User: The target is a DUF3795 domain-containing protein from Candidatus Thorarchaeota: MTESTIAYCGLDCATCPAHLAWKNDDDKLRKKQAAEWGSPDYPITAEEINCVGCKVDAEPKFKFCAACGVKSCASERGVETCAHCDDYGCDTLEGWLQQAGDELRQKLEKMRAAL

The starting antibody Fv is: VH: QVQLTESGPGLVAPSQSLSITCTVSGFSLLINAVHWVRQPPGKGLEWLVVIWDFGTKKYNSALKSRLSISKDNSKSQVFLKMNSLQTDDTAMYYCARYDSGAYWGQGTTLTVSS VL: DIELTQSPATLSVTPGDSVSLSCRASQSVGNYLHWYQQKSHESPRLLIKYATTLMSGIPSRFSGSGSGTDFTLSINSVETEDFGMYFCQQKNRGLYTFGGGTKLEIK

Modelled complex:
């Protein structure tokens, strides 16, 4: 059984806006998050702010997760998170961490050190 | 069956611009990074730039002012541009993918000469 | 920027000799140090990832050691197909550097 709320990339689904919006059917959160995550180059609608979680084999998934390289790689390798991977620090994870920031990087480093 | 193939102009005059293309197959640019690396004749390897799946880029700091990279995910192509070419930019230019292993193209030769 | 210094620049040996190639980083890179072989007119080939992990298909006579700033590639009993260039490479949060290389040549 996986850590049920922790995504492959180390994000906690329990605090993820897309998961919370789906779980609570929260249209106010959907509108807020679509405005914050979207841009002219990557438009996001409130209707797209839904996610059951990246480790759940069900719909809906946020459209970002459908193309997420971390999810694709980690699930294919059968690792619980990228912190558990022998190739930790790879280009796939680094590409995501360039977007997600140092706080998530530090979380993954701490998880890996505790293994 | 991961493949990367470089194509470029071969010969370019000094002060002009280089445009080379890396065409990939067997993997998706939506989820994989691609790098450019060059090797002057008889010399070592010099890393130039990476473009990640989300479009974030990092450049070799010594060359940053002259380099740009872009991609077209639907065409499976990555484009490298280098401005203000000089004769010491003469090299073999490779594109490469490092995840899960190290995959390199065969390279394309650029000669910068009058 | 992290610099990688490889030594010696050239290593002339007879087949059957055992050799060690050095790579020194200007600051710690942990174990994020990789070794490549490049034969004449070929693209580089990854031998060892993360300082010590031998890639599939690479002969067991190759091994890597070190961490932090000092790294070694060892070849036990050099064979004729081993002659060529050897490069170390580091990865640090999206920035990549190659060492200058060591040429392994027949004495």
């Amino acid at each position: 059984m996986t850590e049920s709320t922790i995504a492959y990339c180390g994000l906690d689904c329990a605090t993820c806006p897309a998961h919370l919006a789906w779980k609570n059917d929260d249209d106010k959160l959907r509108k807020k998050q679509a405005a914050e995550w979207g841009s002219p180059d990557y438009p996001i609608t409130a209707e797209e702010i839904n996610c059951v979680g990246c480790k759940v084999d069900a719909e809906p998934k946020f459209k970002f997760c459908a193309a997420c390289g971390v999810k694709s790689c980690a699930s294919e390798r059968g690792v619980e998170t990228c912190a558990h991977c022998d190739d930790y620090g790879c280009d796939t994870l680094e590409g995501w961490l360039q977007q997600a920031g140092d706080e998530l990087r530090q979380k993954l480093e701490k998880m890996r050190a505790a293994l | 069956q991961v493949q990367l193939t470089e194509s470029g102009p071969g010969l370019v005059a000094p002060s002009q611009s280089l445009s080379i293309t890396c065409t990939v197959s067997g993997f998706s640019l939506l989820i994989n990074a691609v790098h450019w690396v060059r090797q002057p004749p008889g010399k070592g390897l010099e890393w130039l730039v990476v473009i990640w799946d989300f479009g974030t880029k990092k450049y070799n700091s010594a060359l940053k002012s002259r380099l740009s990279i872009s991609k077209d995910n639907s065409k499976s192509q990555v484009f490298l541009k280098m401005n203000s070419l000089q004769t010491d930019d003469t090299a073999m230019y490779y594109c490469a993918r490092y995840d899960s292993g190290a995959y390199w193209g065969q390279g394309t030769t650029l000669t910068v000469s009058s | 920027d992290i610099e990688l210094t490889q030594s010696p620049a050239t290593l002339s040996v007879t087949p059957g000799d055992s050799v060690s190639l050095s790579c020194r980083a200007s600051q710690s890179v942990g174990n994020y140090l990789h070794w490549y072989q490049q034969k004449s007119h070929e693209s580089p080939r990854l031998l060892i990832k993360y300082a010590t992990t031998l890639m599939s298909g690479i002969p067991s006579r190759f091994s890597g050691s070190g961490s932090g700033t000092d790294f070694t590639l060892s070849i036990n009993s050099v064979e004729t197909e081993d002659f060529g260039m050897y490069f170390c490479q580091q990865k640090n949060r999206g920035l990549y550097t190659f060492g200058g290389g060591t040429k392994l040549e027949i004495k």

Where do they meet?

Model: The structures and every change in binding come from computation, not experiment. Numbering is sequential along each chain; H: marks heavy-chain residues, L: light-chain residues, and unprefixed contacts belong to the target.

The site spans an acidic loop around Asp87, the helix from Asp91 to Gln99, and a patch near Phe64. H:His35, H:Asp99 and L:Tyr96 surround Asp91. H:Trp52 lies along the helix, H:Phe54 rests against Phe64, Trp96 and Gln99, and L:Lys49 pairs with Asp87.

User: What happens with glycine in place of H:Phe54 and asparagine in place of L:Tyr32?

Model: This mutant is predicted to bind more weakly, and it has no reliable pose. L:Tyr32 only grazes the target, so losing the phenylalanine's hydrophobic packing seems the likelier cause.

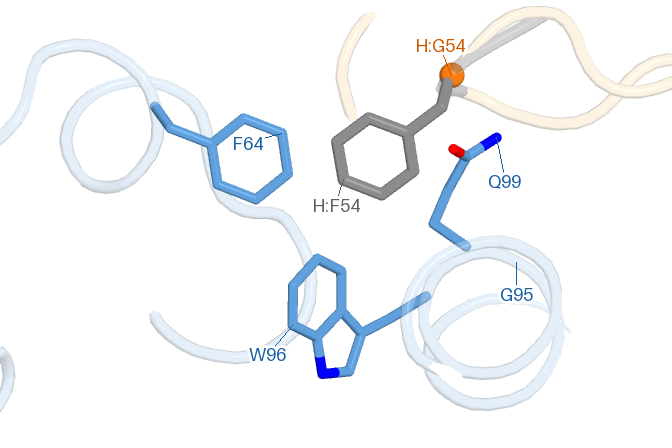
Glycine in place of H:Phe54, overlaid on the earlier pose near Phe64, Trp96 and Gln99, with old side chains gray, new ones orange and target residues blue. Each close-up shows one of several predicted models, with close polar atoms joined by dashes; the text counts only contacts that most of the models share.

User: And glycine in place of H:Ile31, with arginine in place of L:Tyr32?

Model: The pair is predicted to be neutral. Glycine gives up the packing against Gly69, while arginine, like tyrosine, merely brushes Tyr88 and Gly89. The starting design remains the running best.

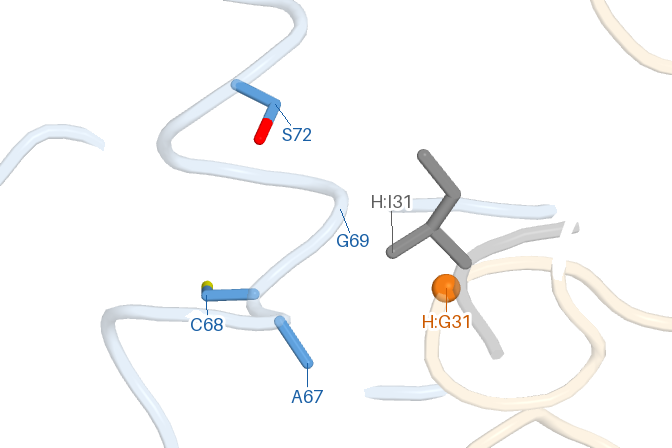
Glycine in place of H:Ile31, near Ala67 and Gly69.

User: How about asparagine in place of H:Tyr98 and leucine in place of L:Tyr50?

Model: Predicted binding is about unchanged, so neither is kept. Asparagine gains a hydrogen bond to Asp91, which H:Tyr98 hardly reaches. Leucine still rests on Asp87 but cannot hydrogen-bond to its backbone. Gain and loss may cancel.

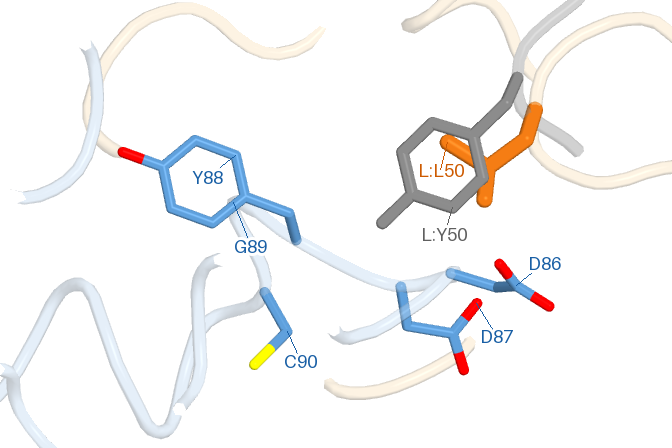
Leucine in place of L:Tyr50, beside Asp87 and Tyr88.

User: Histidine in place of H:Thr56, and leucine in place of H:Asp99?

Model: The predicted effect is negative, and the pose becomes uncertain. In CDR-H3, H:Asp99 hydrogen-bonds to Thr92 and the Asp91 backbone, which a leucine side chain cannot do. Removing the threonine's bond to Gln99 could also contribute.

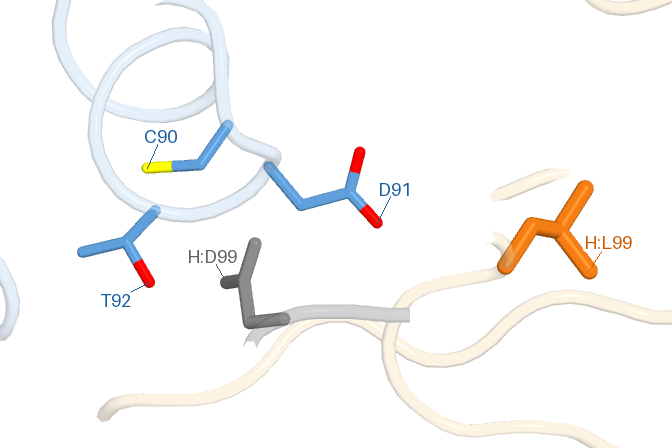
Leucine in place of H:Asp99, overlaid on the earlier pose beside Asp91 and Thr92.

User: What about threonine in place of H:Leu30 and methionine in place of H:Asp53?

Model: These are predicted to improve binding, giving a new running best. Aspartate hardly touches the target, whereas methionine settles against Thr92 and Gly95. Having no side chain, Gly95 leaves a surface that plausibly suits a flexible, nonpolar partner. Position 30 contributes little contact before or after.

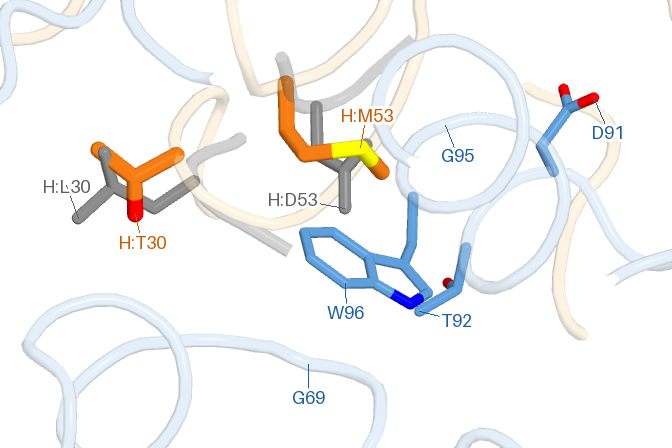
Methionine in place of H:Asp53 and threonine in place of H:Leu30, with Thr92 and Gly95.

User: Asparagine in place of H:Asp99, with lysine in place of L:Tyr32?

Model: The mutant is predicted to bind more tightly and becomes the running best. Asparagine keeps the hydrogen bonds to Thr92 and adds one to the Asp91 backbone, probably also relieving repulsion between two neighboring carboxylates. Lysine leans on Tyr88, as tyrosine does in the preceding design.

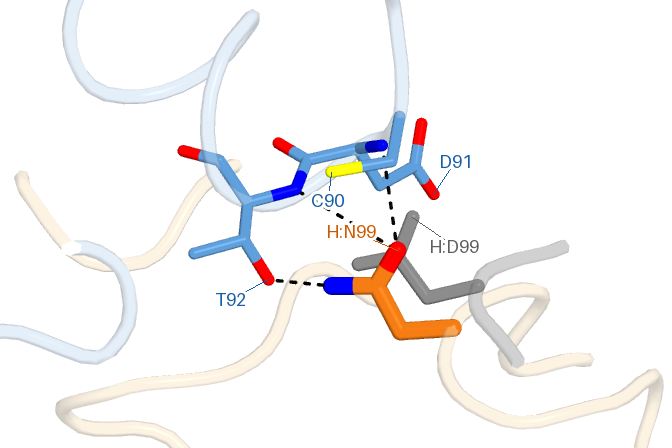
Asparagine in place of H:Asp99, beside Asp91 and Thr92.

User: Lysine in place of H:Tyr98, and asparagine in place of L:Gly94?

Model: They are predicted to be strongly deleterious, with no dependable pose. The backbone of L:Gly94 hydrogen-bonds to Glu94, and a side chain might disturb that fit in CDR-L3. The faint contact of H:Tyr98 with Asp91 explains little.

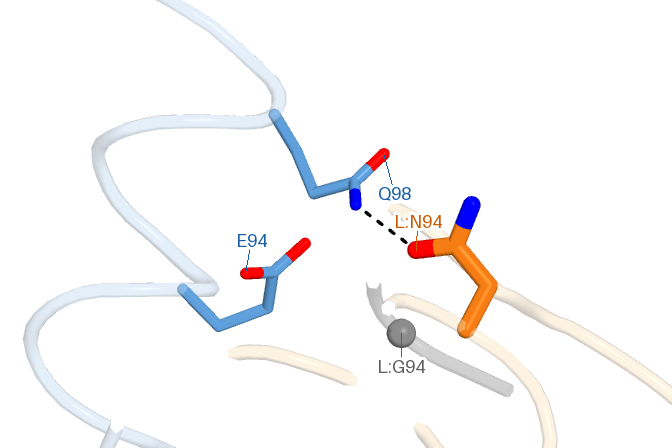
Asparagine in place of L:Gly94, near Glu94 and Gln98.

User: How do tyrosine in place of H:Gly55 and histidine in place of H:Asn99 fare?

Model: The predicted effect is positive, and both join the running best. Where glycine only skims Asp41, tyrosine packs against Asp41 and Tyr42, widening the CDR-H2 footprint. Histidine loses the backbone bonds but retains one hydrogen bond to Thr92 and reaches Cys73. Either substitution could supply the gain.

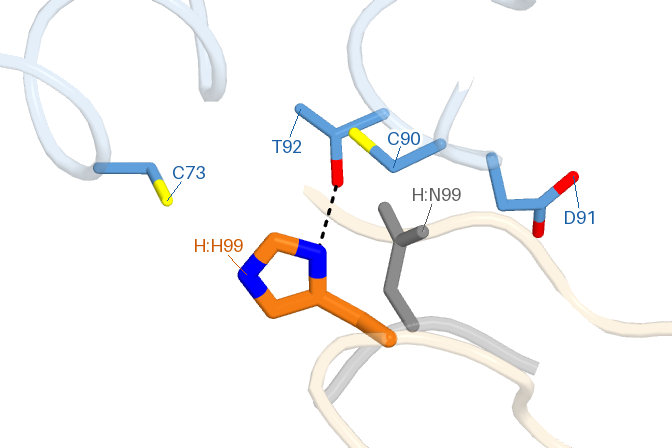
Histidine in place of H:Asn99, with Cys73, Asp91 and Thr92.

User: Lysine in place of H:Ala33, plus asparagine in place of H:Met53?

Model: This pair is predicted to impair binding severely, leaving no trustworthy pose. Asparagine probably forfeits the methionine's packing on Thr92 and Gly95. Lysine complements nearby Asp91 in charge, but may be too long for the alanine's space.

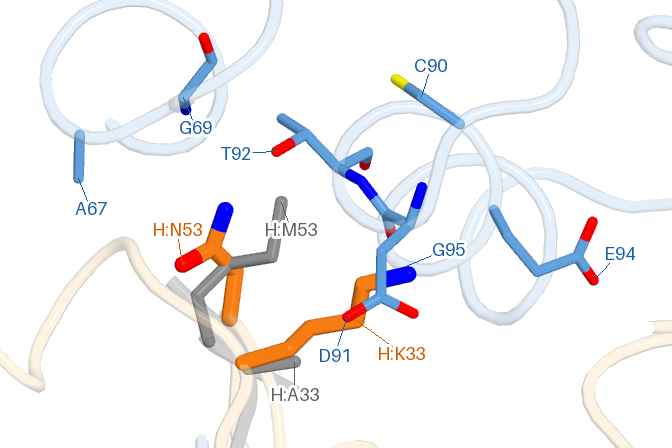
Asparagine in place of H:Met53 and lysine in place of H:Ala33, overlaid on the earlier pose near Asp91, Thr92 and Gly95.

User: And leucine in place of both H:Lys57 and H:Tyr98?

Model: The mutant is predicted to bind far more weakly, and its placement is unresolved. Leucine cannot make the salt bridge from H:Lys57 to Asp41. H:Tyr98 could matter too, although an earlier mutant tolerates asparagine there.

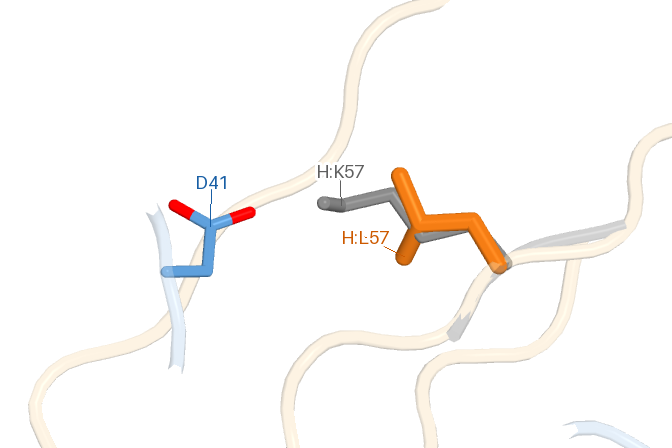
Leucine in place of H:Lys57, overlaid on the earlier pose beside Asp41.

User: Glycine in place of H:Ile31, this time with serine in place of H:Lys58?

Model: The combination is predicted to be beneficial and becomes the running best. The local contacts do not explain why: packing on Gly69 and Gln98 gives way to light touches. Elsewhere, L:Lys32 gains a salt bridge to Glu109, and H:Trp52 trades hydrogen bonds to Asp91 for packing. Smaller side chains may let the antibody settle differently.

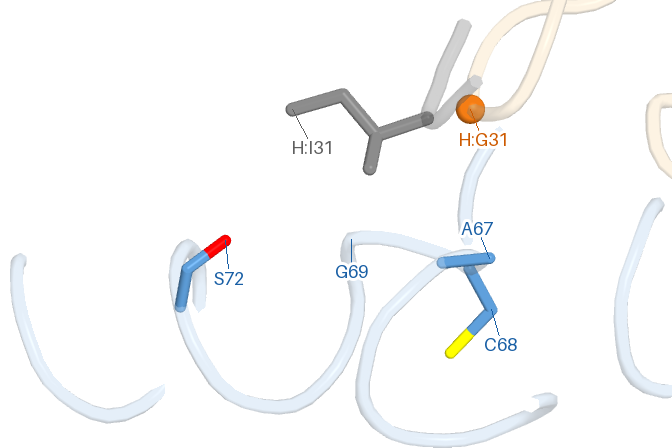
Glycine in place of H:Ile31, near Ala67, Cys68 and Gly69.

User: What of lysine in place of H:Phe54 and leucine in place of L:Tyr96?

Model: The predicted effect is strongly negative. Phenylalanine now contacts Tyr42, Phe64, Ala67, Cys68, Trp96 and Gln99, a largely nonpolar pocket; lysine keeps only Phe64 and Gln99. Leucine also loses the tyrosine's hydrogen bond to Asp91, so both substitutions may hurt.

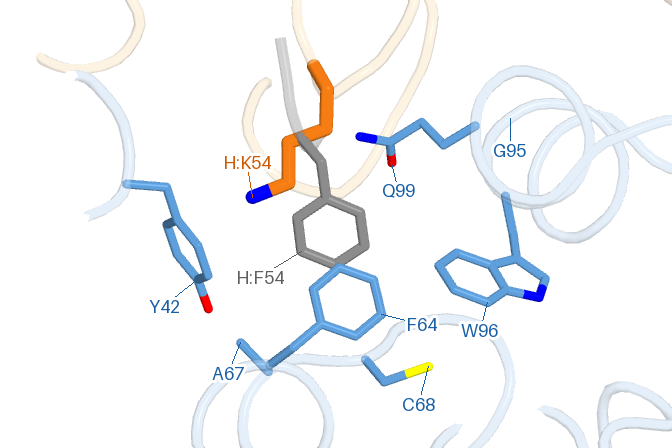
Lysine in place of H:Phe54, among Tyr42, Phe64, Trp96 and Gln99.

User: Phenylalanine in place of H:Trp52, with lysine in place of H:Ser58?

Model: Together they are predicted to impair binding. The smaller ring still covers Asp91, Glu94 and Gly95 but misses Gln98. Lysine hydrogen-bonds to Gln98, apparently without compensating, and the Glu109 salt bridge and L:Gly94 backbone bond disappear.

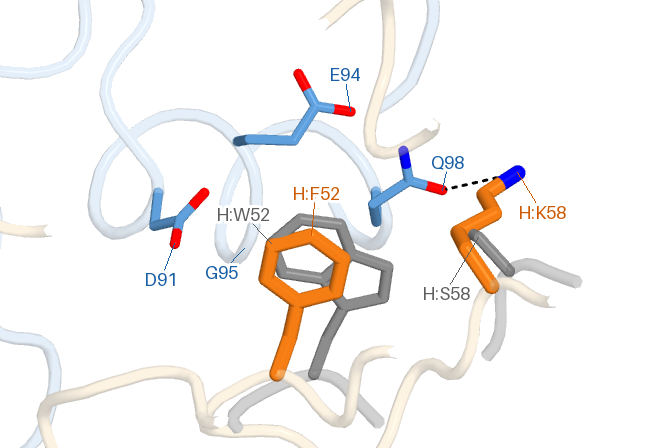
Phenylalanine in place of H:Trp52 and lysine in place of H:Ser58, along Asp91, Glu94, Gly95 and Gln98.

User: Tyrosine in place of H:Phe54, and glutamine in place of L:Gly94?

Model: This mutant is predicted to bind much more weakly. Tyrosine hydrogen-bonds to the Phe64 backbone but loses Tyr42, Ala67 and Cys68, perhaps because its hydroxyl shifts the ring. Glutamine rests on Gln98 and lacks glycine's backbone bond to Glu94. Their shares cannot be separated.

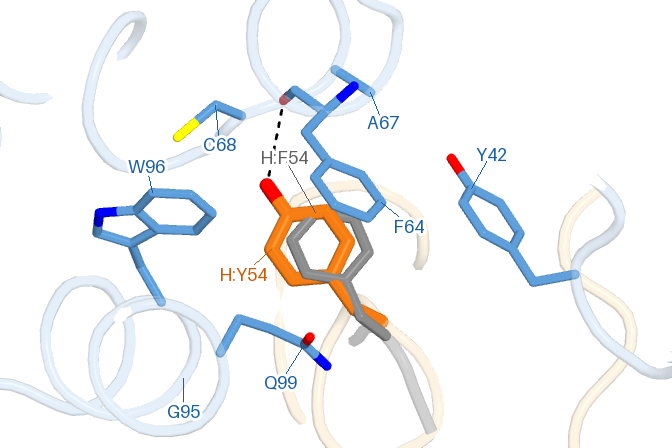
Tyrosine in place of H:Phe54, near Tyr42, Phe64, Ala67 and Trp96.

User: Leucine in place of H:Phe54, with asparagine in place of L:Tyr50?

Model: The pair is predicted to be neutral, so the running best stands. Leucine keeps the pocket contacts except Cys68, suggesting that nonpolar bulk matters more than aromaticity. Asparagine drops the bonds to the Asp87 and Tyr88 backbone, possibly offset by extra packing from H:Met53.

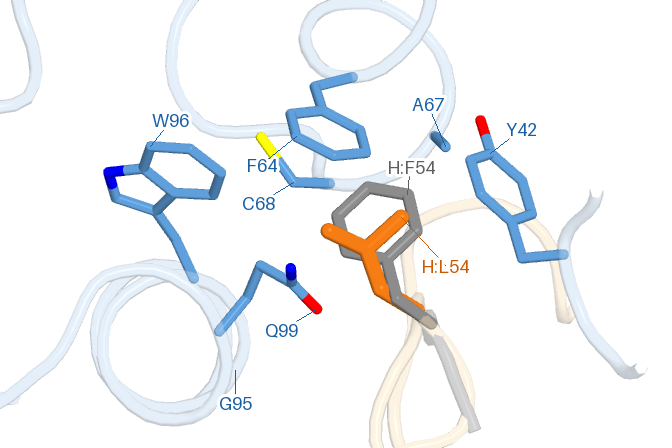
Leucine in place of H:Phe54, among Tyr42, Phe64, Ala67 and Trp96.

User: Which design comes out best overall?

Model: The one carrying H:Thr30, H:Gly31, H:Met53, H:Tyr55, H:Ser58, H:His99 and L:Lys32. It is predicted to bind far more tightly than the start, with moderate confidence in the modelled interface.

Its sequence is: VH: QVQLTESGPGLVAPSQSLSITCTVSGFSLTGNAVHWVRQPPGKGLEWLVVIWMFYTKSYNSALKSRLSISKDNSKSQVFLKMNSLQTDDTAMYYCARYHSGAYWGQGTTLTVSS VL: DIELTQSPATLSVTPGDSVSLSCRASQSVGNKLHWYQQKSHESPRLLIKYATTLMSGIPSRFSGSGSGTDFTLSINSVETEDFGMYFCQQKNRGLYTFGGGTKLEIK

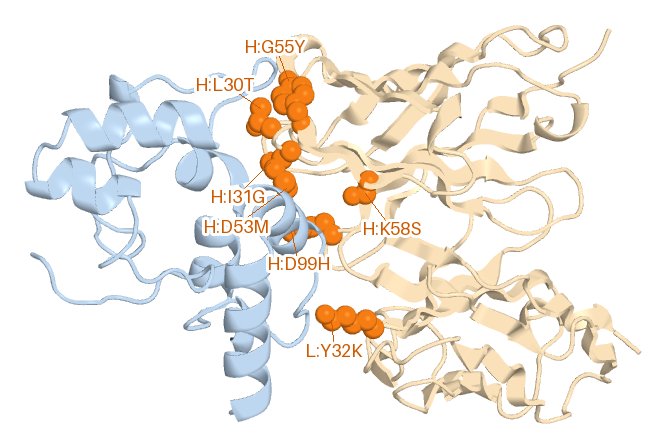
The final complex, with the target pale blue, the binder pale orange and side chains that differ from the start as orange spheres.

User: What does this target want from a binder?

Model: Because the substitutions come in pairs, individual preferences are inferences. The predictions favor a broad CDR-H2 surface: tryptophan at H:52 along the helix, methionine at H:53 over Gly95, phenylalanine or leucine at H:54 in the Phe64 pocket, and tyrosine at H:55 against Tyr42.

Around Asp91 and Thr92, they favor hydrogen-bonding partners: H:His35, L:Tyr96, and histidine or asparagine at H:99. Basic side chains meet the surrounding acids, with H:Lys57 at Asp41, L:Lys49 at Asp87, L:Lys32 at Glu109 and L:Arg93 at Asp102. Small residues suit H:31 and H:58 together, while L:Tyr50 appears replaceable.

The predictions argue against glycine or polar groups at H:54, aspartate or leucine at H:99, lengthening H:Ala33, removing the charge at H:57, and adding a side chain to L:Gly94.